Designing a minibinder against an mRNA interferase

An arginine stands out on one strand of the target, an mRNA interferase from Gammaproteobacteria, at a site that mixes nonpolar side chains with threonines and lysines. A 72-residue minibinder meets this site mainly through its third helix. All structures and binding changes here are computed from predicted interfaces, not measured.

Target sequence: MAYKRGGIYLANFNPSKGTEAGKIRPCVVMQSDLLNEAGHPSTTVLPLTTQLIDDAAPLRYRINSRDNLKTDSDIMLDQTRTIDNQRIKGNILTSLSNAEIIEVEMLWQTVLGFD

Starting binder: SEAERLIDEAREAALKSFAENGVSKSGLKEFGRFVRRVAEKAGDPELYEQSVEYFDFEVSDQFGDVSLSDIQ

Predicted starting complex, target first:
């Protein structure tokens, strides 16, 4: 299965420890489509939560419900995970727009210290 | 689709009931049974799987961890 950068899918994040996001939850694929299309066996993702925190940039980016993302969610930019592709389940829930991808990238760069 | 609409209505009703009354194992199982019946009638086993997993996420995130096996 070729996952798309900016696509949001359910994934299994168990087991987790401490403040790590766990359980099955939506995540956005941030891995380059070059790797995705080449069949890279793992995928770098950012998980989502419905426990919303307003004005939490750069730690949170708000996504309103749409398509199969049923509840308004925050992308957790401080919870970057690289997961085996077998953990990603089911059909795409929705996709980020190009504008949303750019915003997530900017916040993610800040969290990762690239600025 | 009609199947997705029915599942969405059941999901919202279950979440509302849990918010008012607390999470119950019987409520989790009843949602899972309903979704299984709807997905079987629609011939869409992926709809079943994705719906119960998404519900597990919502309940766990809002009300505290539950087990997927309690829904399935």
């Amino acid at each position: 299965m070729a996952y798309k950068r900016g696509g949001i899918y359910l994934a299994n994040f168990n087991p987790s420890k401490g403040t790590e996001a766990g359980k099955i939850r939506p995540c956005v694929v941030m891995q380059s489509d070059l790797l995705n299309e080449a069949g890279h066996p793992s995928t770098t993702v950012l998980p989502l939560t419905t426990q919303l925190i307003d004005d939490a940039a750069p730690l949170r980016y708000r996504i309103n419900s749409r398509d199969n993302l049923k509840t308004d969610s925050d992308i957790m930019l401080d919870q970057t995970r690289t997961i085996d592709n077998q953990r990603i389940k089911g059909n795409i829930l929705t996709s980020l727009s190009n504008a949303e991808i750019i915003e997530v990238e900017m916040l993610w760069q800040t969290v990762l210290g690239f600025d | 689709s009609e199947a997705e609409r029915l599942i969405d209505e059941a999901r919202e009703a279950a979440l509302k009931s849990f918010a008012e009354n607390g999470v119950s194992k019987s409520g989790l199982k009843e949602f899972g049974r309903f979704v299984r019946r709807v997905a079987e009638k629609a011939g869409d086993p992926e709809l079943y799987e994705q719906s119960v997993e998404y519900f597990d996420f919502e309940v766990s995130d809002q009300f505290g961890d539950v087990s997927l096996s309690d829904i399935q």

That arginine, target R25, forms a salt bridge with binder D61. Every change below is made in the binder, and each variant is compared with its parent, the best design up to that point.

1. What does E53I do? In helix 3, E53 lies against target I24 and K89 and forms a salt bridge with the lysine. Result: Computed binding goes down, and the parent stays. I53 keeps the contact with target I24 but loses K89, and binder Q50 parts from target L93. An acidic side chain probably suits this lysine's surroundings better than a branched hydrocarbon.

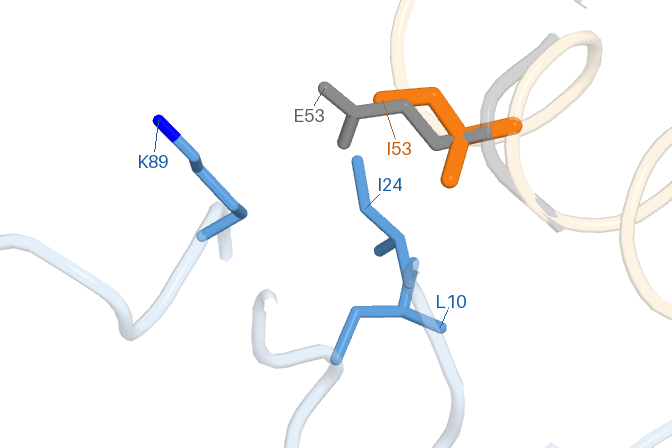
E53I beside target I24 and K89, with the old side chain in gray, the new one in orange and target residues in blue. Dashes in these pictures mark polar contacts in a single prediction; the text counts only contacts that most of the models share.

2. How does Q50N + Y54E fare? In helix 3, Q50 touches target L93 and hydrogen-bonds to the N91 backbone. Y54 rests against target L10, K70 and L93 and hydrogen-bonds to the K70 backbone. Result: Predicted binding is far weaker, so neither change is kept. The variant has no reliable modelled placement. Putting a charge where a ring meets leucines is plausibly costly, but the two effects cannot be separated.

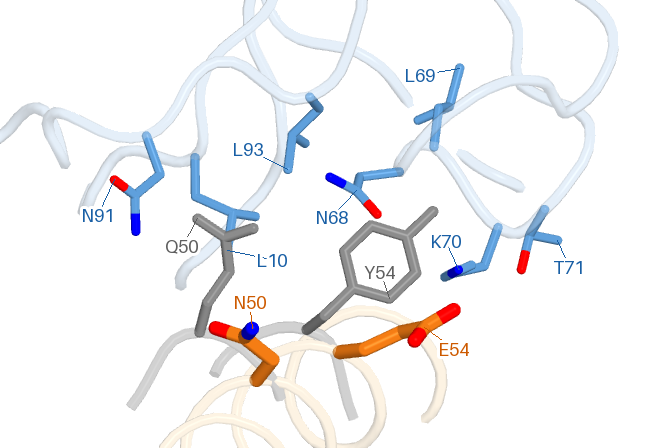
Q50N + Y54E with target L10, K70, N91 and L93.

3. What follows from Q50V + D61L? Q50 meets target N91 and L93. Further along helix 3, D61 pairs with target R25 and hydrogen-bonds to T49, T50 and, through its backbone, Q51. Result: The pair is predicted to weaken binding greatly and is dropped. No dependable arrangement emerges. Leucine cannot replace the carboxylate's polar bonds, a likely cause, though Q50V may contribute.

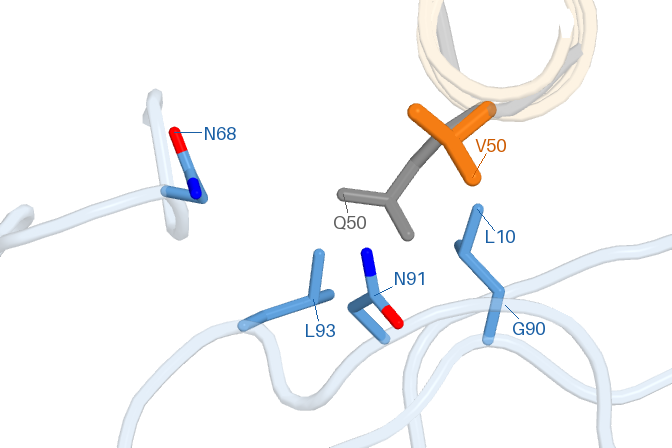
Q50V near target N91 and L93, with the variant laid onto the parent's pose.

4. What happens with D56F? In helix 3, D56 forms a salt bridge with target K23. Result: The modelled interaction gets stronger, and this variant becomes the parent. F56 settles against target I24 and binder Y54 gains contact with target L69, while binder V66 loses its backbone hydrogen bond to target K23. Covering nonpolar surface seems worth more here than the salt bridge, which may compete with water.

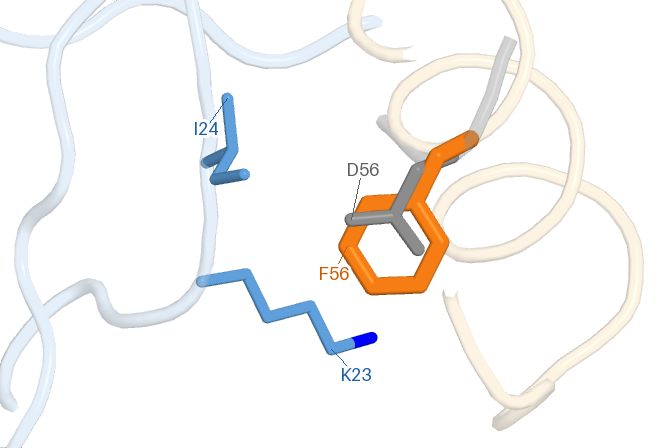
D56F beside target K23 and I24.

5. What is the effect of D8L + E53D? D8, in helix 1, touches target K70 and forms a salt bridge with it. E53 touches target I24 and pairs with K89. Result: Computed binding is about the same, and the parent stays. L8 only grazes target K70, D53 retains just I24, and binder R11 gains a hydrogen bond to target T71. Neither salt bridge appears essential, although the new bond may offset their loss.

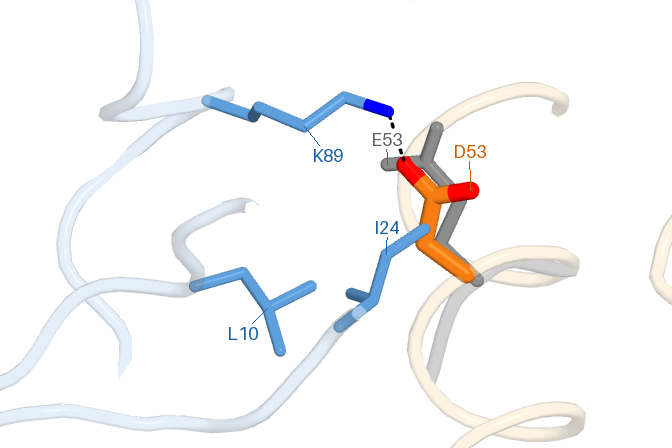
E53D with target L10, I24 and K89.

6. How does Q50Y + S60N compare? Q50 touches target L93 and bonds to the N91 backbone, while S60, also in helix 3, lies against target K23. Result: The variant is predicted to bind more tightly, and both changes are carried forward. Y50 lies against target N68 and L93 and hydrogen-bonds to the N68 backbone, whereas N60 scarcely reaches K23. The contacts suggest the tyrosine matters more, but neither change is tested alone.

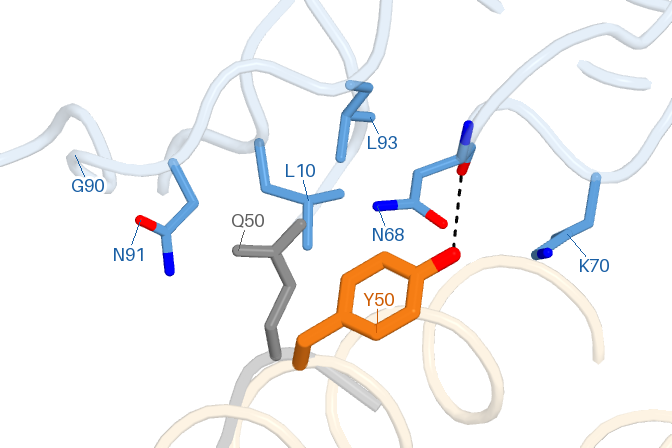
Q50Y with target N68, N91 and L93.

7. What does V23L + F57W do? Binder V23 sits in a loop with no lasting target contact. F57, in helix 3, nestles against target R25, P26 and T50. Result: Computed binding goes down sharply, and the pair is discarded. The model cannot place this binder with confidence. Tryptophan may be too bulky for the space, though an effect of V23L on the binder's fold cannot be excluded.

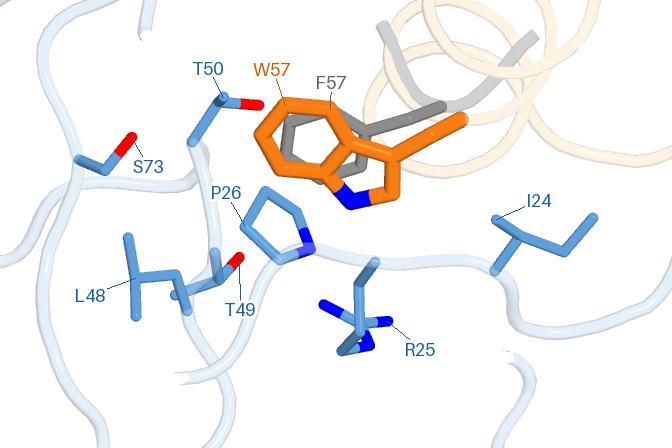
F57W with target R25, P26 and T50.

8. What comes of E58L? In helix 3, E58 hydrogen-bonds to target T71. Result: Predicted binding is stronger, making this the new parent. L58 only brushes target T50 and T71, and binder R11 now sits near the like charge of target K70. These contacts do not explain the gain. Leucine might favor the helix or spare a carboxylate from losing its water.

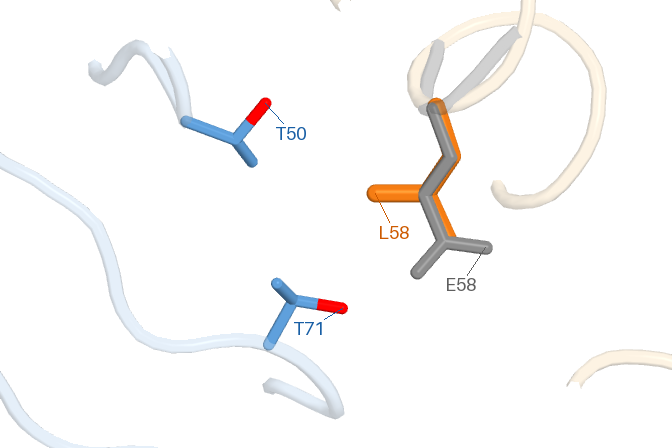
E58L beside target T50 and T71.

9. How does Y54I fare? Y54 now rests against target L10, L69 and K70 and hydrogen-bonds to the backbones of K70 and T71. Result: The modelled interaction gets much weaker, and the tyrosine stays. No trustworthy pose is found. Isoleucine lacks the ring's reach and its hydroxyl, so nonpolar character alone is probably not enough.

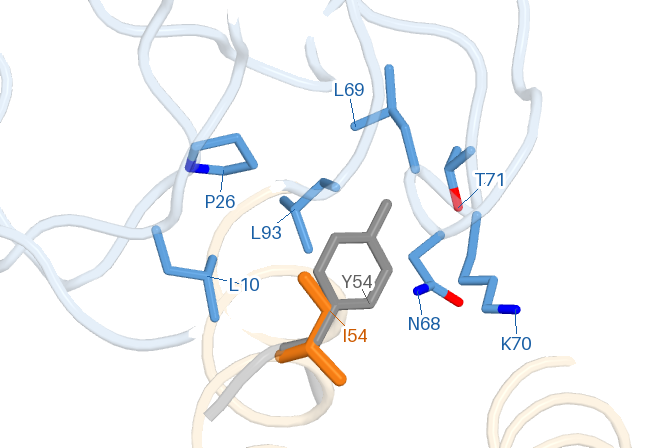
Y54I with target L10, L69, K70 and T71.

10. What happens with Q62N? In helix 3, Q62 makes only glancing contact with target T50 and T71. Result: Predicted binding is essentially unchanged, and the change is not kept. N62 hydrogen-bonds to target T50 and Q51, but binder Y54 loses touch with target L10. The gain and the loss may cancel.

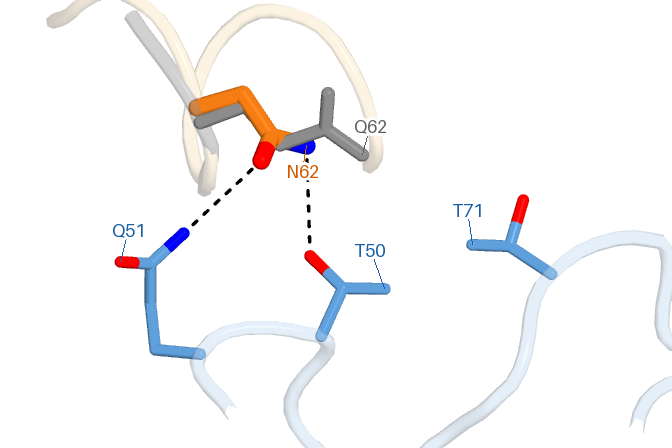
Q62N with target T50, Q51 and T71.

11. What is the effect of E12I? E12, in helix 1, has no persistent contact with the target. Result: Computed binding holds level, and the parent stays. I12 makes no lasting contact either, so this position probably lies outside the interface.

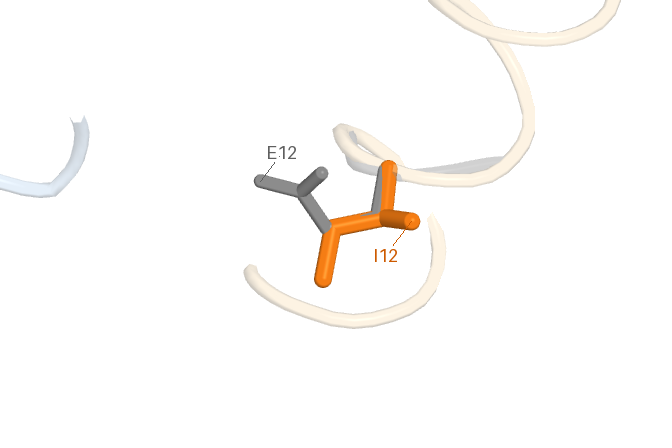
E12I, with no target residue close enough to be drawn.

12. How does F57Y compare? In the parent, F57 lies against target I24, R25, P26 and T50. Result: The change is predicted to weaken binding and is set aside. Y57 keeps those neighbors and hydrogen-bonds to the target T50 backbone, and binder Q62 also bonds to T50. However, binder E46 loses its hydrogen bond to target N91, and binder Y54 loses target L10. Making room for the hydroxyl may shift the helix, costing more than the new bonds return.

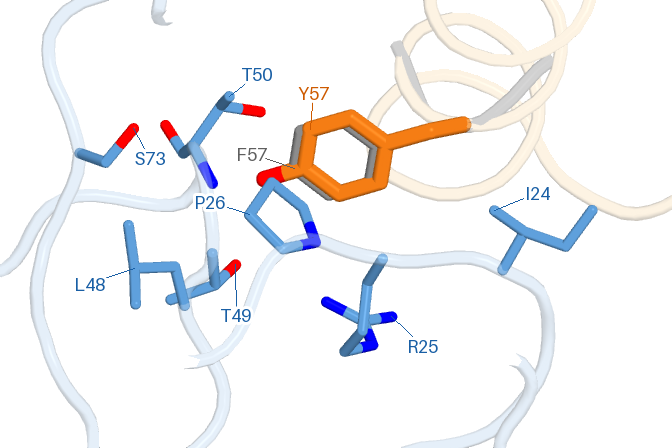
F57Y with target I24, R25, P26 and T50.

13. What follows from Y50D + L58E? Y50 lies against target N68 and L93 and bonds to the N68 backbone, while L58 skims target T50 and T71. Result: The variant is predicted to bind far more weakly and is dropped. D50 hydrogen-bonds to target N91 and E58 to T71. Binder Y54 gains target L93 but loses L69 and its bond to the T71 backbone. Both changes probably contribute, since one removes a well-seated ring and the other undoes an earlier predicted gain.

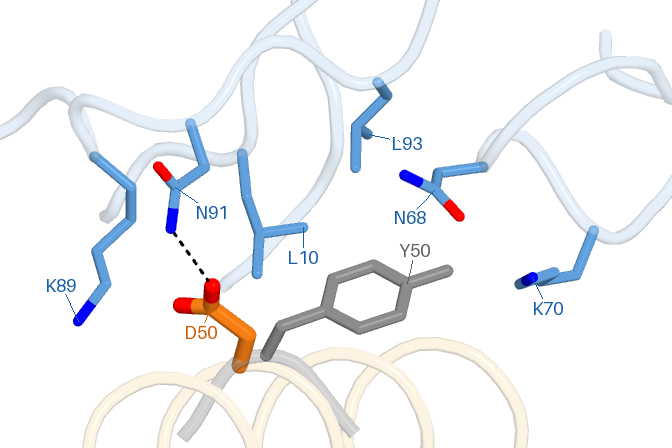
Y50D with target N68, N91 and L93.

14. What does F57S do? F57 covers target I24, R25, P26 and T50. Result: Computed binding goes down steeply, and the phenylalanine stays. S57 reaches only target I24, while binder E46 loses target N91 and binder Y54 loses target L69. Serine presumably leaves a gap. Together with the larger replacements, this suggests a space closely fitted to phenylalanine.

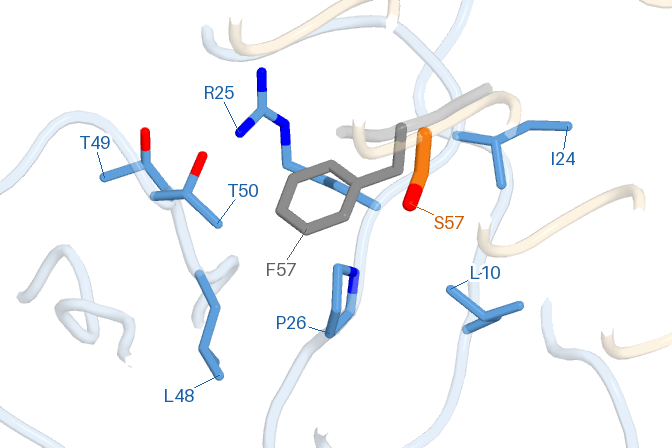
F57S with target I24, R25, P26 and T50.

15. What comes of Y54M? Y54 touches target L10, L69 and K70 and bonds to the K70 and T71 backbones. Result: Predicted binding is weaker, so the parent stays. M54 lies against target K70 and L93 without the hydrogen bonds, and binder L58 settles against target T71. Long, flexible methionine may fill part of the ring's space, which would explain a smaller penalty than with isoleucine.

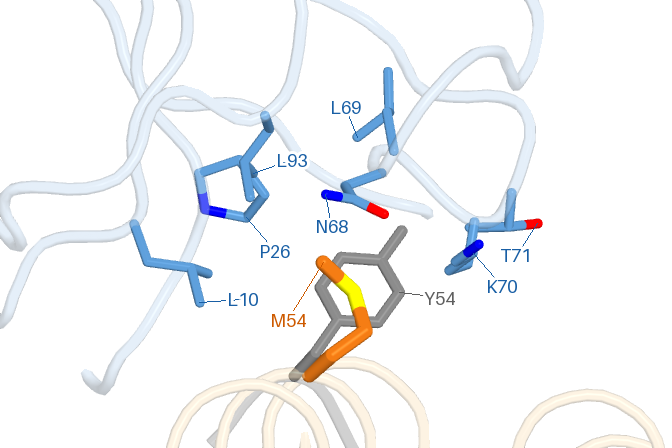
Y54M with target L10, L69, K70 and L93.

16. How does Y50K fare? Y50 rests against target N68 and L93, with a hydrogen bond to the N68 backbone. Result: The modelled interaction gets far weaker, and the change is not kept. K50 makes just a faint contact with target L10, and binder Y54 loses target L69. Losing the ring probably uncovers nonpolar surface, and a positive charge may sit poorly near the target's lysines.

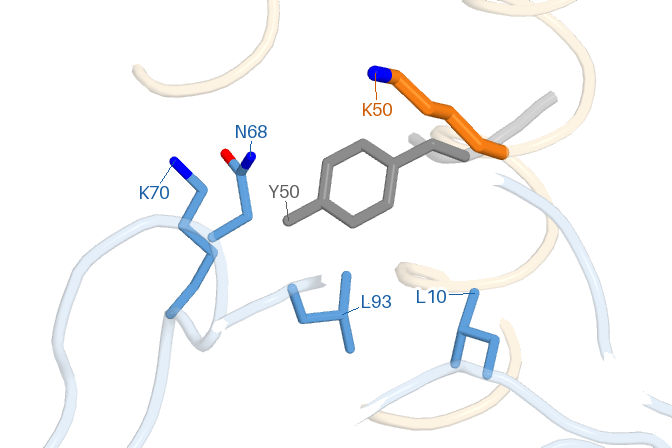
Y50K with target L10, N68, K70 and L93.

The best design overall is variant 8, carrying Q50Y + D56F + E58L + S60N. Its predicted binding is far stronger than that of the starting binder, and its interface is modelled with confidence.

Final binder: SEAERLIDEAREAALKSFAENGVSKSGLKEFGRFVRRVAEKAGDPELYEYSVEYFFFLVNDQFGDVSLSDIQ

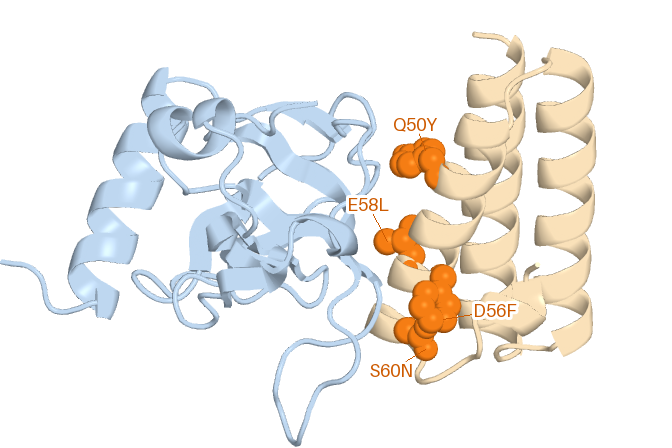
The whole final complex, with the target in pale blue, the binder in pale orange and the side chains that differ from the start as orange spheres.

For this target, the predictions favor a helix bearing aromatic side chains, each matched to its surroundings. Tyrosines suit binder positions 50 and 54, where they cover target leucines and hydrogen-bond to the backbone of the target's N68 to T71 loop. Phenylalanine suits binder position 57, against target R25 and P26, and position 56, against target I24. Leucine is preferred to glutamate at binder position 58, for unclear reasons.

Among the binder's polar residues, the predictions support keeping D61 for target R25, T49 and T50, though it was changed only as part of a pair, and an acidic residue at position 53 near target K89. They disfavor a charge at binder position 50, a nonaromatic residue at 54, and anything smaller or bulkier than phenylalanine at 57. Extra hydrogen bonds bring no predicted gain in the variants where they come with lost contacts for binder Y54.